A nanobody on the strands of an acetolactate synthase regulatory domain

The target was the acetolactate synthase 3 regulatory subunit domain protein from Sphingomonadales, whose sequence may be one domain of the full protein. The site posed a mixed chemical problem. Exposed strand backbone offered hydrogen bonds, a greasy patch lay beside basic side chains, and several acidic residues stood close by. A binder had to satisfy all of these at once. The binder was a nanobody, with residues numbered straight along the chain shown. Structures and outcomes alike came from computation, and no effect described here has been checked at the bench.

Target sequence: MNDKIRIDFAMAEGAVLRVLGLIERRGYRLCAIGMTEHEDGETASMELEIAARDAGRDLAVLDRQIRRLVGIRAVARFPMPMASAA

Starting nanobody: QVQLQESGGGLVQTGGSLRLSCKASGRTSSLRAMAWSRQAPGKQREFVASINLSFDSTYYSGSVKGRFTVSRDNAKETVYLQMNDLKPEDSAVYYCAAAGAFIFYNSLRSYAYWGRGTQVTVSS

Predicted starting complex, target first:
């Protein structure tokens, strides 16, 4: 089963490559990518399906590492963690 | 391979509604997105709407945003286009398209598989 992540980011030279490079360096294979530029012309989103190459990888660690990259505005994992019972 | 079949086109009055369907068959497990495009006579084919099949995220051209809604049925690999408040300029052949792993959602070049199209005609 692939992990699913959406990343919202400020468009800047090299931003997409920095994210994809980090993912690969942390032991994930890129399975699919969907992208759109938003109407403001300054921000974009990537929707990624990735698979850990080895058992034991922790997606929460990758999430935190992505958030530290320059220009990252949000990271969301899917399915979204349940926040509370209603 | 993947085959796409559109249905639901027809004649409708200005202000009316139509719902298009696109059924994907064949090797569909590799698909990651489906989209709608349209082409009026003498014009280039243009992007209308798309859906990422894993995230259920949707994207629309400016000309249809707020009037059209794309959705899907997980069990049958069918994508729908609900078209409301139709205008004469929406008249076109509507094509379903599908793509695999690498997608710029609003770029028709991303889509490798295409249906035969269904005619939508909006009368004054």

In the starting model, the binder's CDR3 ran along target residues Ala32 to Met35, with backbone hydrogen bonds from Ala101, Ile103 and Tyr105. Phe55 in CDR2 covered the greasy patch around target Ile5, Leu48 and Phe78. Arg32 in CDR1 formed a salt bridge with target Glu49, and Lys65 in the framework formed one with target Glu39. This design was the first running best.

Scoring I103V + F104E suggested better binding to the target, and both substitutions were carried forward. Both positions lie in CDR3. Val103 kept the backbone hydrogen bonds to target Ile33 and Met35 that Ile103 had made. Phe104 had packed against target Met35, whereas Glu104 made only slight contact there. The neighboring Tyr105 gained packing against target Thr36 and Glu47, which may have helped, though the two substitutions were not separated.

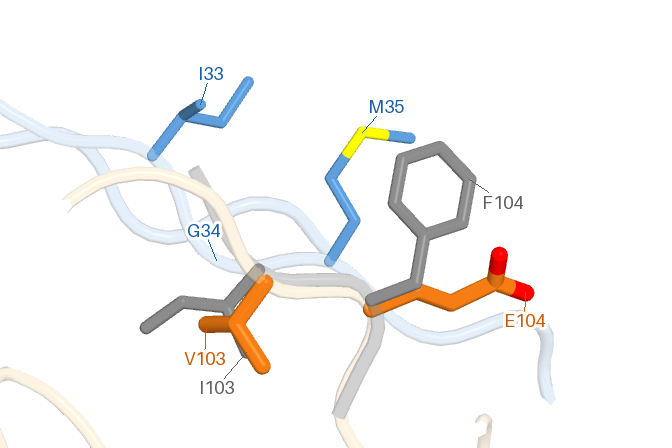
Close-up of I103V + F104E, with the old side chains in gray, the new ones in orange and target residues Ile33, Gly34 and Met35 in blue. Only one of the repeated predictions is pictured each time, with dashes for its possible hydrogen bonds; only those that persist from model to model count as bonds in the text.

Given S54A + F55L, the model expected binding that was much diminished, so the running best stood. Both residues sit in CDR2. Ser54 had hydrogen-bonded to target Lys4 through its backbone and also to target Glu49, while Phe55 had packed on Lys4, Ile5, Glu47, Leu48 and Phe78 of the target. The model could not place the changed binder reliably, so there were no new contacts to read. Alanine lacks serine's polar hydroxyl and leucine lacks an aromatic ring; either loss could have contributed.

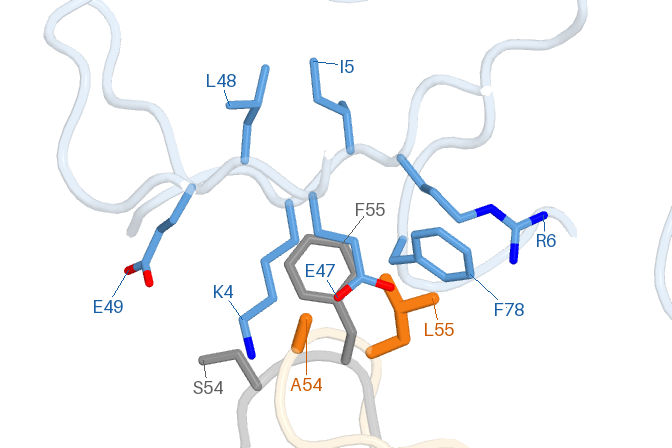
Close-up of S54A + F55L, with target residues Lys4, Ile5, Arg6, Glu47, Leu48, Glu49 and Phe78.

Versus the running best, the Y59T + Y105V variant was probably much the weaker binder, and it was set aside. Tyr59 in CDR2 had packed on target Thr36 and hydrogen-bonded to target Glu47. Tyr105 in CDR3 had packed on target Gly34, Met35, Thr36 and Glu47, with hydrogen bonds to Met35 through its backbone and to Glu47. No trustworthy placement emerged for the variant. Two aromatic residues had been exchanged for small ones, so lost packing surface is a reasonable suspicion, but the pair does not show which position mattered more.

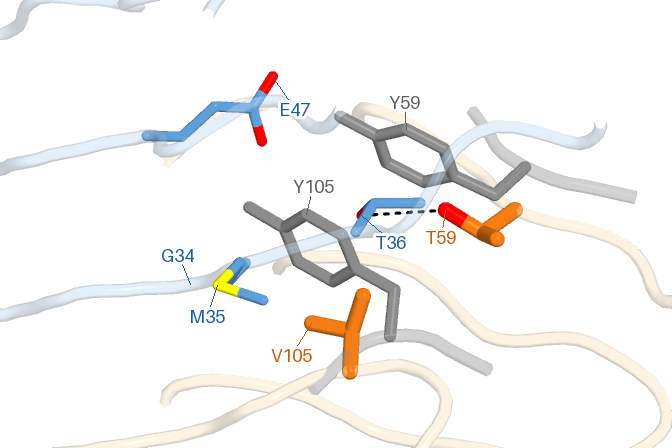
Close-up of Y59T + Y105V, with target residues Gly34, Met35, Thr36 and Glu47.

The F55L variant was predicted to bind the target far worse, and Phe55 was retained. This was the CDR2 substitution seen earlier beside S54A, now alone, and again the modelled complex did not settle into a dependable arrangement. F55L was therefore enough by itself for a large predicted loss, while the separate effect of S54A remained unknown. Leucine is still greasy, so the likely deficit is the aromatic ring that had lain over target Lys4, Ile5, Leu48 and Phe78.

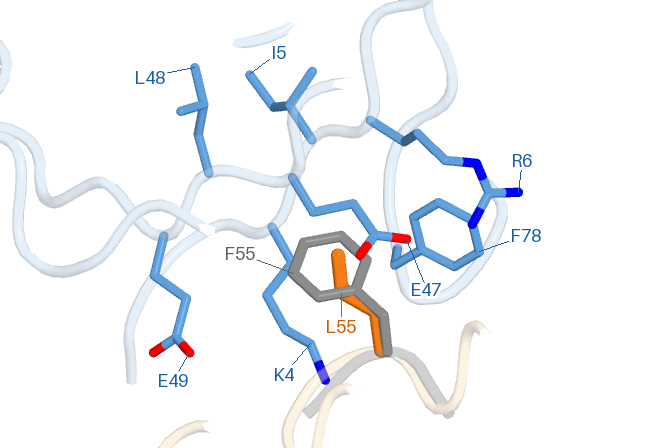
Close-up of F55L laid onto the earlier design's pose, with target residues Lys4, Ile5, Arg6, Glu47, Leu48, Glu49 and Phe78.

Were the binder to take on E104D + Y105W, the predicted result would be a large loss of binding; neither substitution was kept. Glu104 had made only slight contact with target Met35, but Tyr105 beside it was heavily engaged with Gly34, Met35, Thr36 and Glu47. The variant's position on the target could not be modelled with confidence. Tryptophan is aromatic but bulkier than tyrosine, and its size may have been poorly accommodated. The accompanying aspartate leaves that inference open.

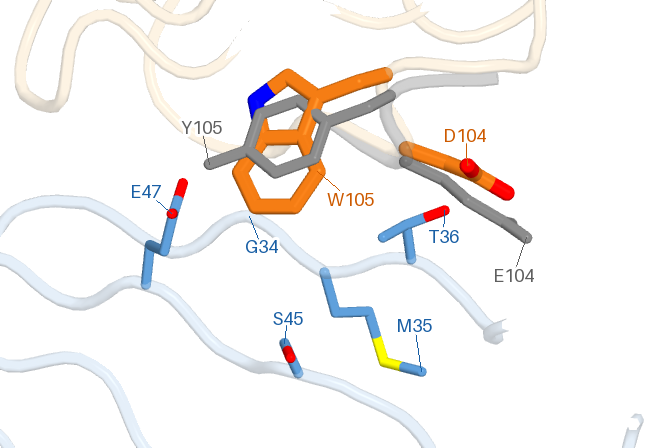
Close-up of E104D + Y105W, with target residues Gly34, Met35, Thr36, Ser45 and Glu47.

Scoring E104L + Y105H suggested essentially unchanged binding to the target, and the running best was left as it was. Leu104 packed on target Met35, where Glu104 had made little contact. His105 gave up packing on Met35 and Glu47 but kept Gly34 and Thr36, the backbone hydrogen bond to Met35 and the hydrogen bond to Glu47. Asn52 and Tyr59 in CDR2 also came into closer contact with Glu47. Histidine, like tyrosine, is aromatic and can hydrogen-bond, which may be why the change was tolerated.

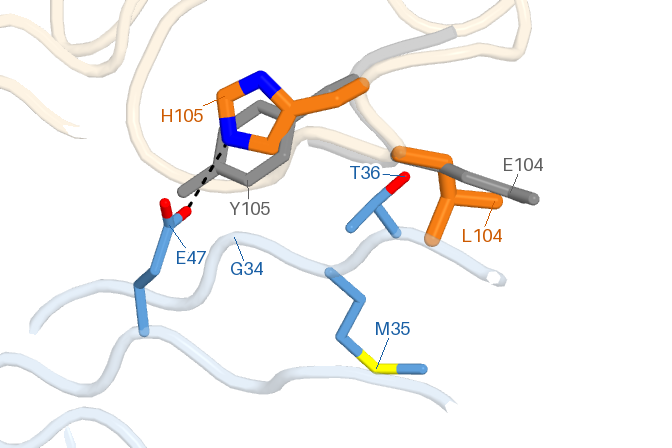
Close-up of E104L + Y105H, with target residues Gly34, Met35, Thr36 and Glu47.

Given F55H + Y59T, the model expected binding that was greatly diminished, and the substitutions were dropped. In CDR2, Phe55 had covered the greasy patch and Tyr59 had bridged target Thr36 and Glu47. The changed binder had no well-defined placement. Histidine is more polar than phenylalanine, which probably suits Ile5, Leu48 and Phe78 less well, but Y59T changed at the same time and may share responsibility.

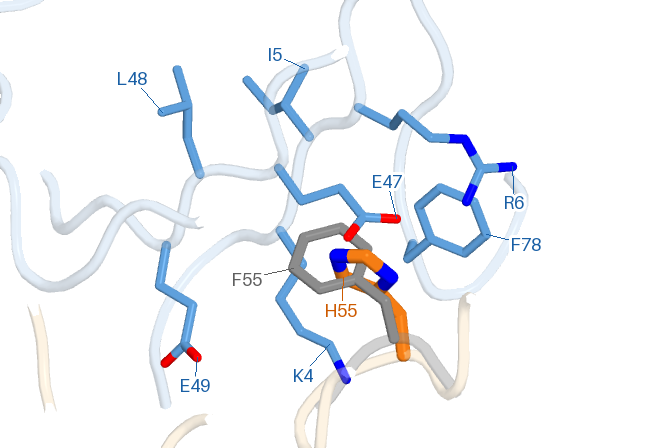
Close-up of F55H laid onto the earlier design's pose, with target residues Lys4, Ile5, Arg6, Glu47, Leu48, Glu49 and Phe78.

Versus the running best, the F55Y + V103L variant was probably far the weaker binder, so Phe55 and Val103 remained. Phe55 had packed on the CDR2-facing patch, and Val103 had supplied backbone hydrogen bonds to target Ile33 and Met35 from CDR3. The modelled pose was too uncertain to interpret. Tyrosine keeps the ring but adds a polar hydroxyl, a possible burden in greasy surroundings; the larger Leu103 could equally have contributed.

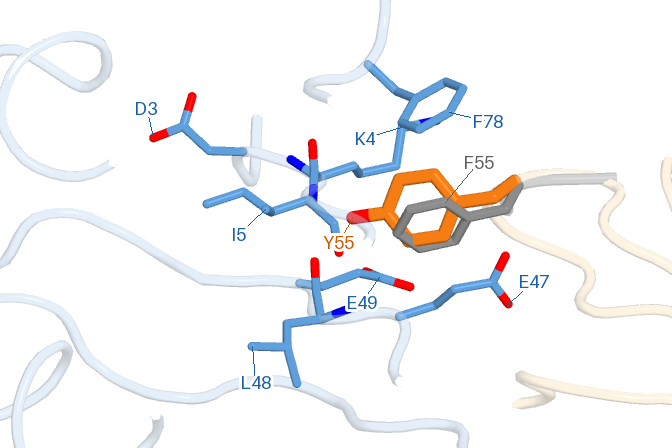
Close-up of F55Y laid onto the earlier design's pose, with target residues Asp3, Lys4, Ile5, Glu47, Leu48, Glu49 and Phe78.

The R32N variant was predicted to bind the target far worse, and Arg32 stayed. Arg32, in CDR1, had packed on target Ala32 and Glu49 and held Glu49 in a salt bridge. Asn32 instead hydrogen-bonded to the backbone of target Ile33, and the separate salt bridge between the binder's Lys65 and target Glu39 disappeared. Asparagine is neutral, so it could not replace the charge pairing with Glu49; that is the likeliest reading of this single substitution.

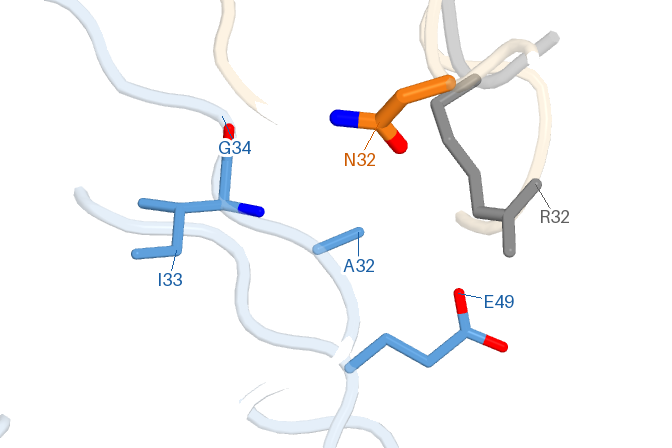
Close-up of R32N, with target residues Ala32, Ile33, Gly34 and Glu49.

Were the binder to take on S54Y + V103M, the predicted result would be a severe loss of binding, and the running best did not change. Ser54 had hydrogen-bonded to target Lys4 and Glu49 from CDR2, while Val103 had paired with the backbone of Ile33 and Met35 from CDR3. The model gave no reliable arrangement for the new pair. Both replacements are larger than the originals, so crowding is plausible, without indicating which one caused it.

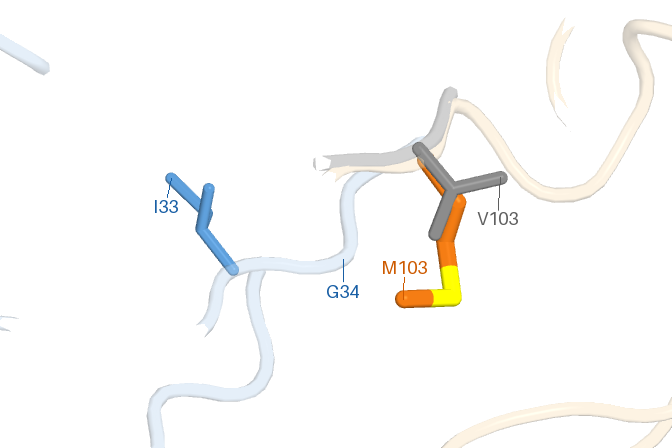
Close-up of V103M, with target residues Ile33 and Gly34.

Scoring A101I + Y105Q suggested far poorer binding to the target, and both CDR3 residues were kept. Ala101 had packed on target Ala32 and formed a backbone-to-backbone hydrogen bond with Ile33. Tyr105 had combined packing with hydrogen bonds to Met35 and Glu47. The variant could not be docked with any certainty. Glutamine is polar but has no aromatic ring, a likely handicap at 105, although the bulkier Ile101 may also have mattered.

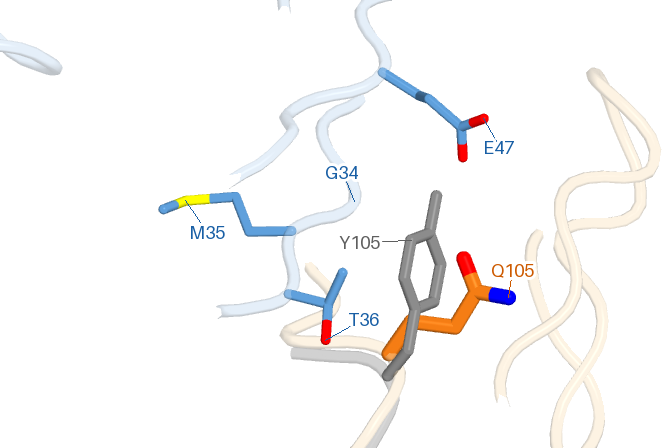
Close-up of Y105Q laid onto the earlier design's pose, with target residues Gly34, Met35, Thr36 and Glu47.

Given F55R + A101F, the model expected binding that was heavily diminished, and neither substitution was adopted. Phe55 had rested on the patch that includes target Lys4, and Ala101 had fitted against Ala32. Confidence in the modelled complex was lost. Arginine would bring a positive charge toward the positively charged Lys4, a probable mismatch, while Phe101 was much larger than the alanine it replaced.

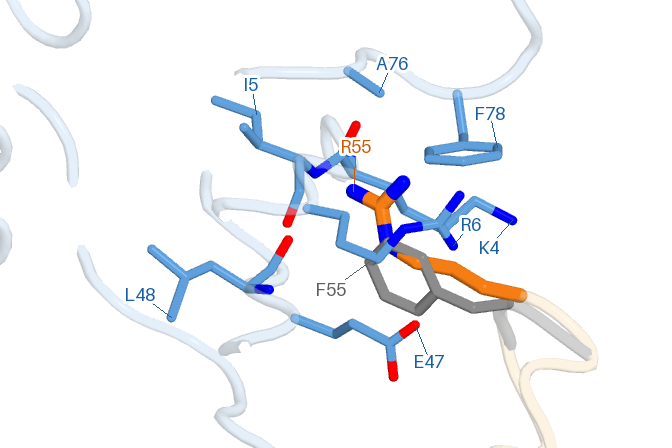
Close-up of F55R laid onto the earlier design's pose, with target residues Lys4, Ile5, Arg6, Glu47, Leu48, Ala76 and Phe78.

Versus the running best, the N52Y + S57Y variant was probably much the weaker binder, and it was not carried forward. Both positions are in CDR2. Asn52 had made only marginal contact with target Glu47, whereas Ser57 had hydrogen-bonded to it. The computed placement was unreliable. Two bulky aromatic residues replacing smaller polar ones may have crowded the area near Glu47, but their effects cannot be divided.

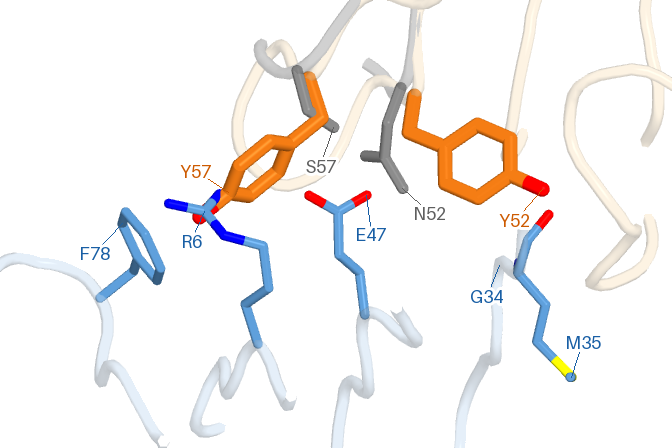
Close-up of N52Y + S57Y laid onto the earlier design's pose, with target residues Arg6, Gly34, Met35, Glu47 and Phe78.

The N106R variant was predicted to bind the target better, and Arg106 entered the running best. Asn106, in CDR3, had only grazed target Thr36 and Glu37. Arg106 hydrogen-bonded to Thr36 and formed a salt bridge with Glu39. Its neighbor Glu104 also gained packing on Met35 and Thr36 and a hydrogen bond to Thr36. Because this substitution was made alone, the predicted gain belongs to it, and positive charge meeting the acidic Glu39 is a sensible explanation.

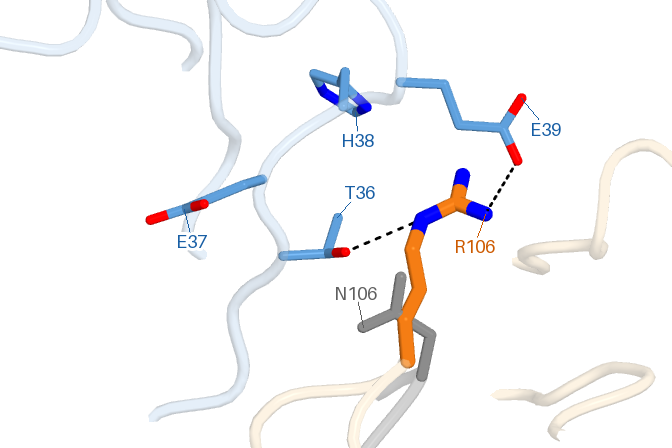
Close-up of N106R, with target residues Thr36, Glu37, His38 and Glu39.

Were the binder to take on F55Y + Y105F, the predicted result would be a large loss of binding, and the running best was retained. Phe55 had packed on the CDR2 patch, and Tyr105 had hydrogen-bonded to target Glu47 as well as packing around it. No firm pose was obtained. Phenylalanine keeps the ring at 105 but not the polar hydroxyl, so a lost partner for Glu47 is one candidate cause; the added hydroxyl at 55 is another.

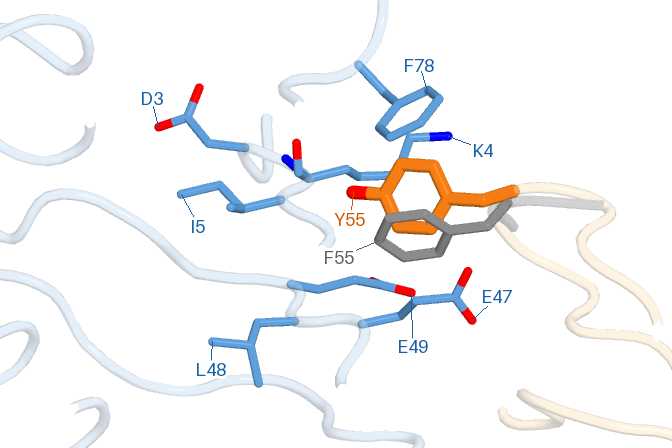
Close-up of F55Y laid onto the earlier design's pose, with target residues Asp3, Lys4, Ile5, Glu47, Leu48, Glu49 and Phe78.

Scoring F102I + E104R suggested better binding to the target, and both CDR3 substitutions were carried forward. Ile102 still packed on target Ile33, as Phe102 had. Arg104 made only slight contact with Met35, giving up the packing on Met35 and Thr36 and the hydrogen bond to Thr36 that Glu104 had made. The contacts do not account for the predicted gain, and the two contributions were not separated.

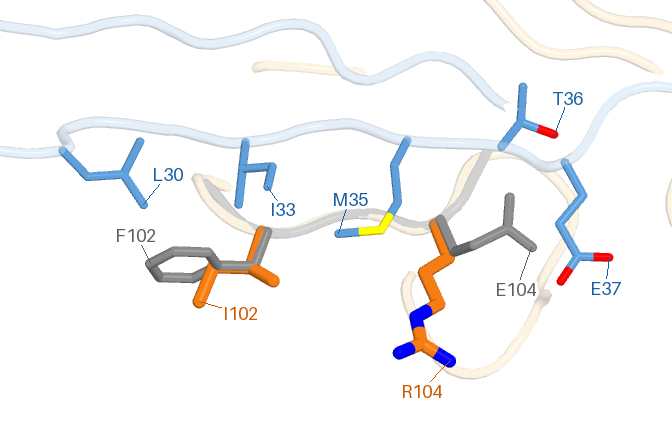
Close-up of F102I + E104R, with target residues Leu30, Ile33, Met35, Thr36 and Glu37.

Given R104L + Y105E, the model expected binding that was far weaker, and Arg104 and Tyr105 were kept. Leu104 gained packing on target Met35. Glu105 kept the backbone hydrogen bond to Met35 but lost the tyrosine's packing and its hydrogen bond to Glu47, placing like charges close together. Asn52 gained a hydrogen bond to Glu47, while Ile102 lost its packing on Ile33 and Arg106 its hydrogen bond to Thr36. Repulsion between Glu105 and Glu47 is the likeliest problem, though R104L was present too.

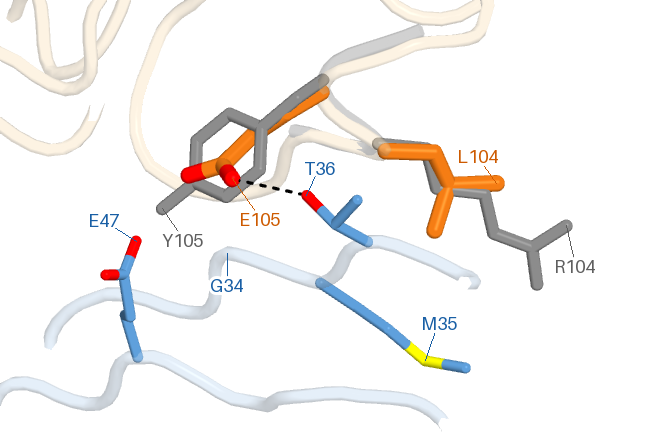
Close-up of R104L + Y105E, with target residues Gly34, Met35, Thr36 and Glu47.

The overall best design was therefore the starting nanobody with F102I + I103V + F104R + N106R, predicted to bind far better than the start.

Final nanobody: QVQLQESGGGLVQTGGSLRLSCKASGRTSSLRAMAWSRQAPGKQREFVASINLSFDSTYYSGSVKGRFTVSRDNAKETVYLQMNDLKPEDSAVYYCAAAGAIVRYRSLRSYAYWGRGTQVTVSS

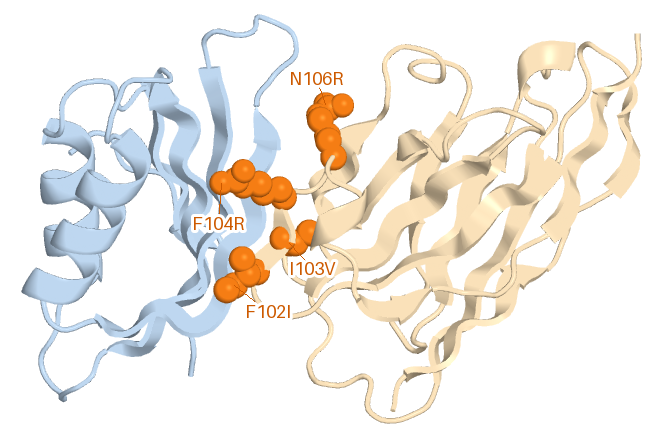
The whole final complex, with the target in pale blue, the binder in pale orange and the side chains that differ from the start as orange spheres.

For this target, the predictions favored a binder that kept phenylalanine at 55 on the patch formed by Lys4, Ile5, Leu48 and Phe78. Leucine alone was enough for a large predicted loss, and tyrosine, histidine and arginine also fared badly, though always with a second change. Arginine at 32 was favored opposite Glu49, and arginine at 106 near Thr36 and Glu39; both lessons rest on single substitutions.

Position 105 called for an aromatic side chain that could also hydrogen-bond to Glu47. Tyrosine served, and histidine was tolerated alongside Leu104. Valine, tryptophan, glutamine, phenylalanine and glutamate all appeared in much weaker predicted variants, each with a partner. Tyrosine at 59 also seemed worth keeping, since both variants carrying threonine there did poorly, but neither tested it alone.

Small residues at 101 and 103 looked prudent where CDR3 backbone met Ile33 and Met35: alanine at 101 and valine at 103, with larger replacements doubtful. Serine at 54 and 57 was best left alone on similarly tentative grounds. Position 104 was more permissive, and its preference for arginine remains unexplained. The main things to avoid were negative charge facing Glu47, loss of the positive charge facing Glu49, and any trade of the Phe55 ring for a merely greasy side chain.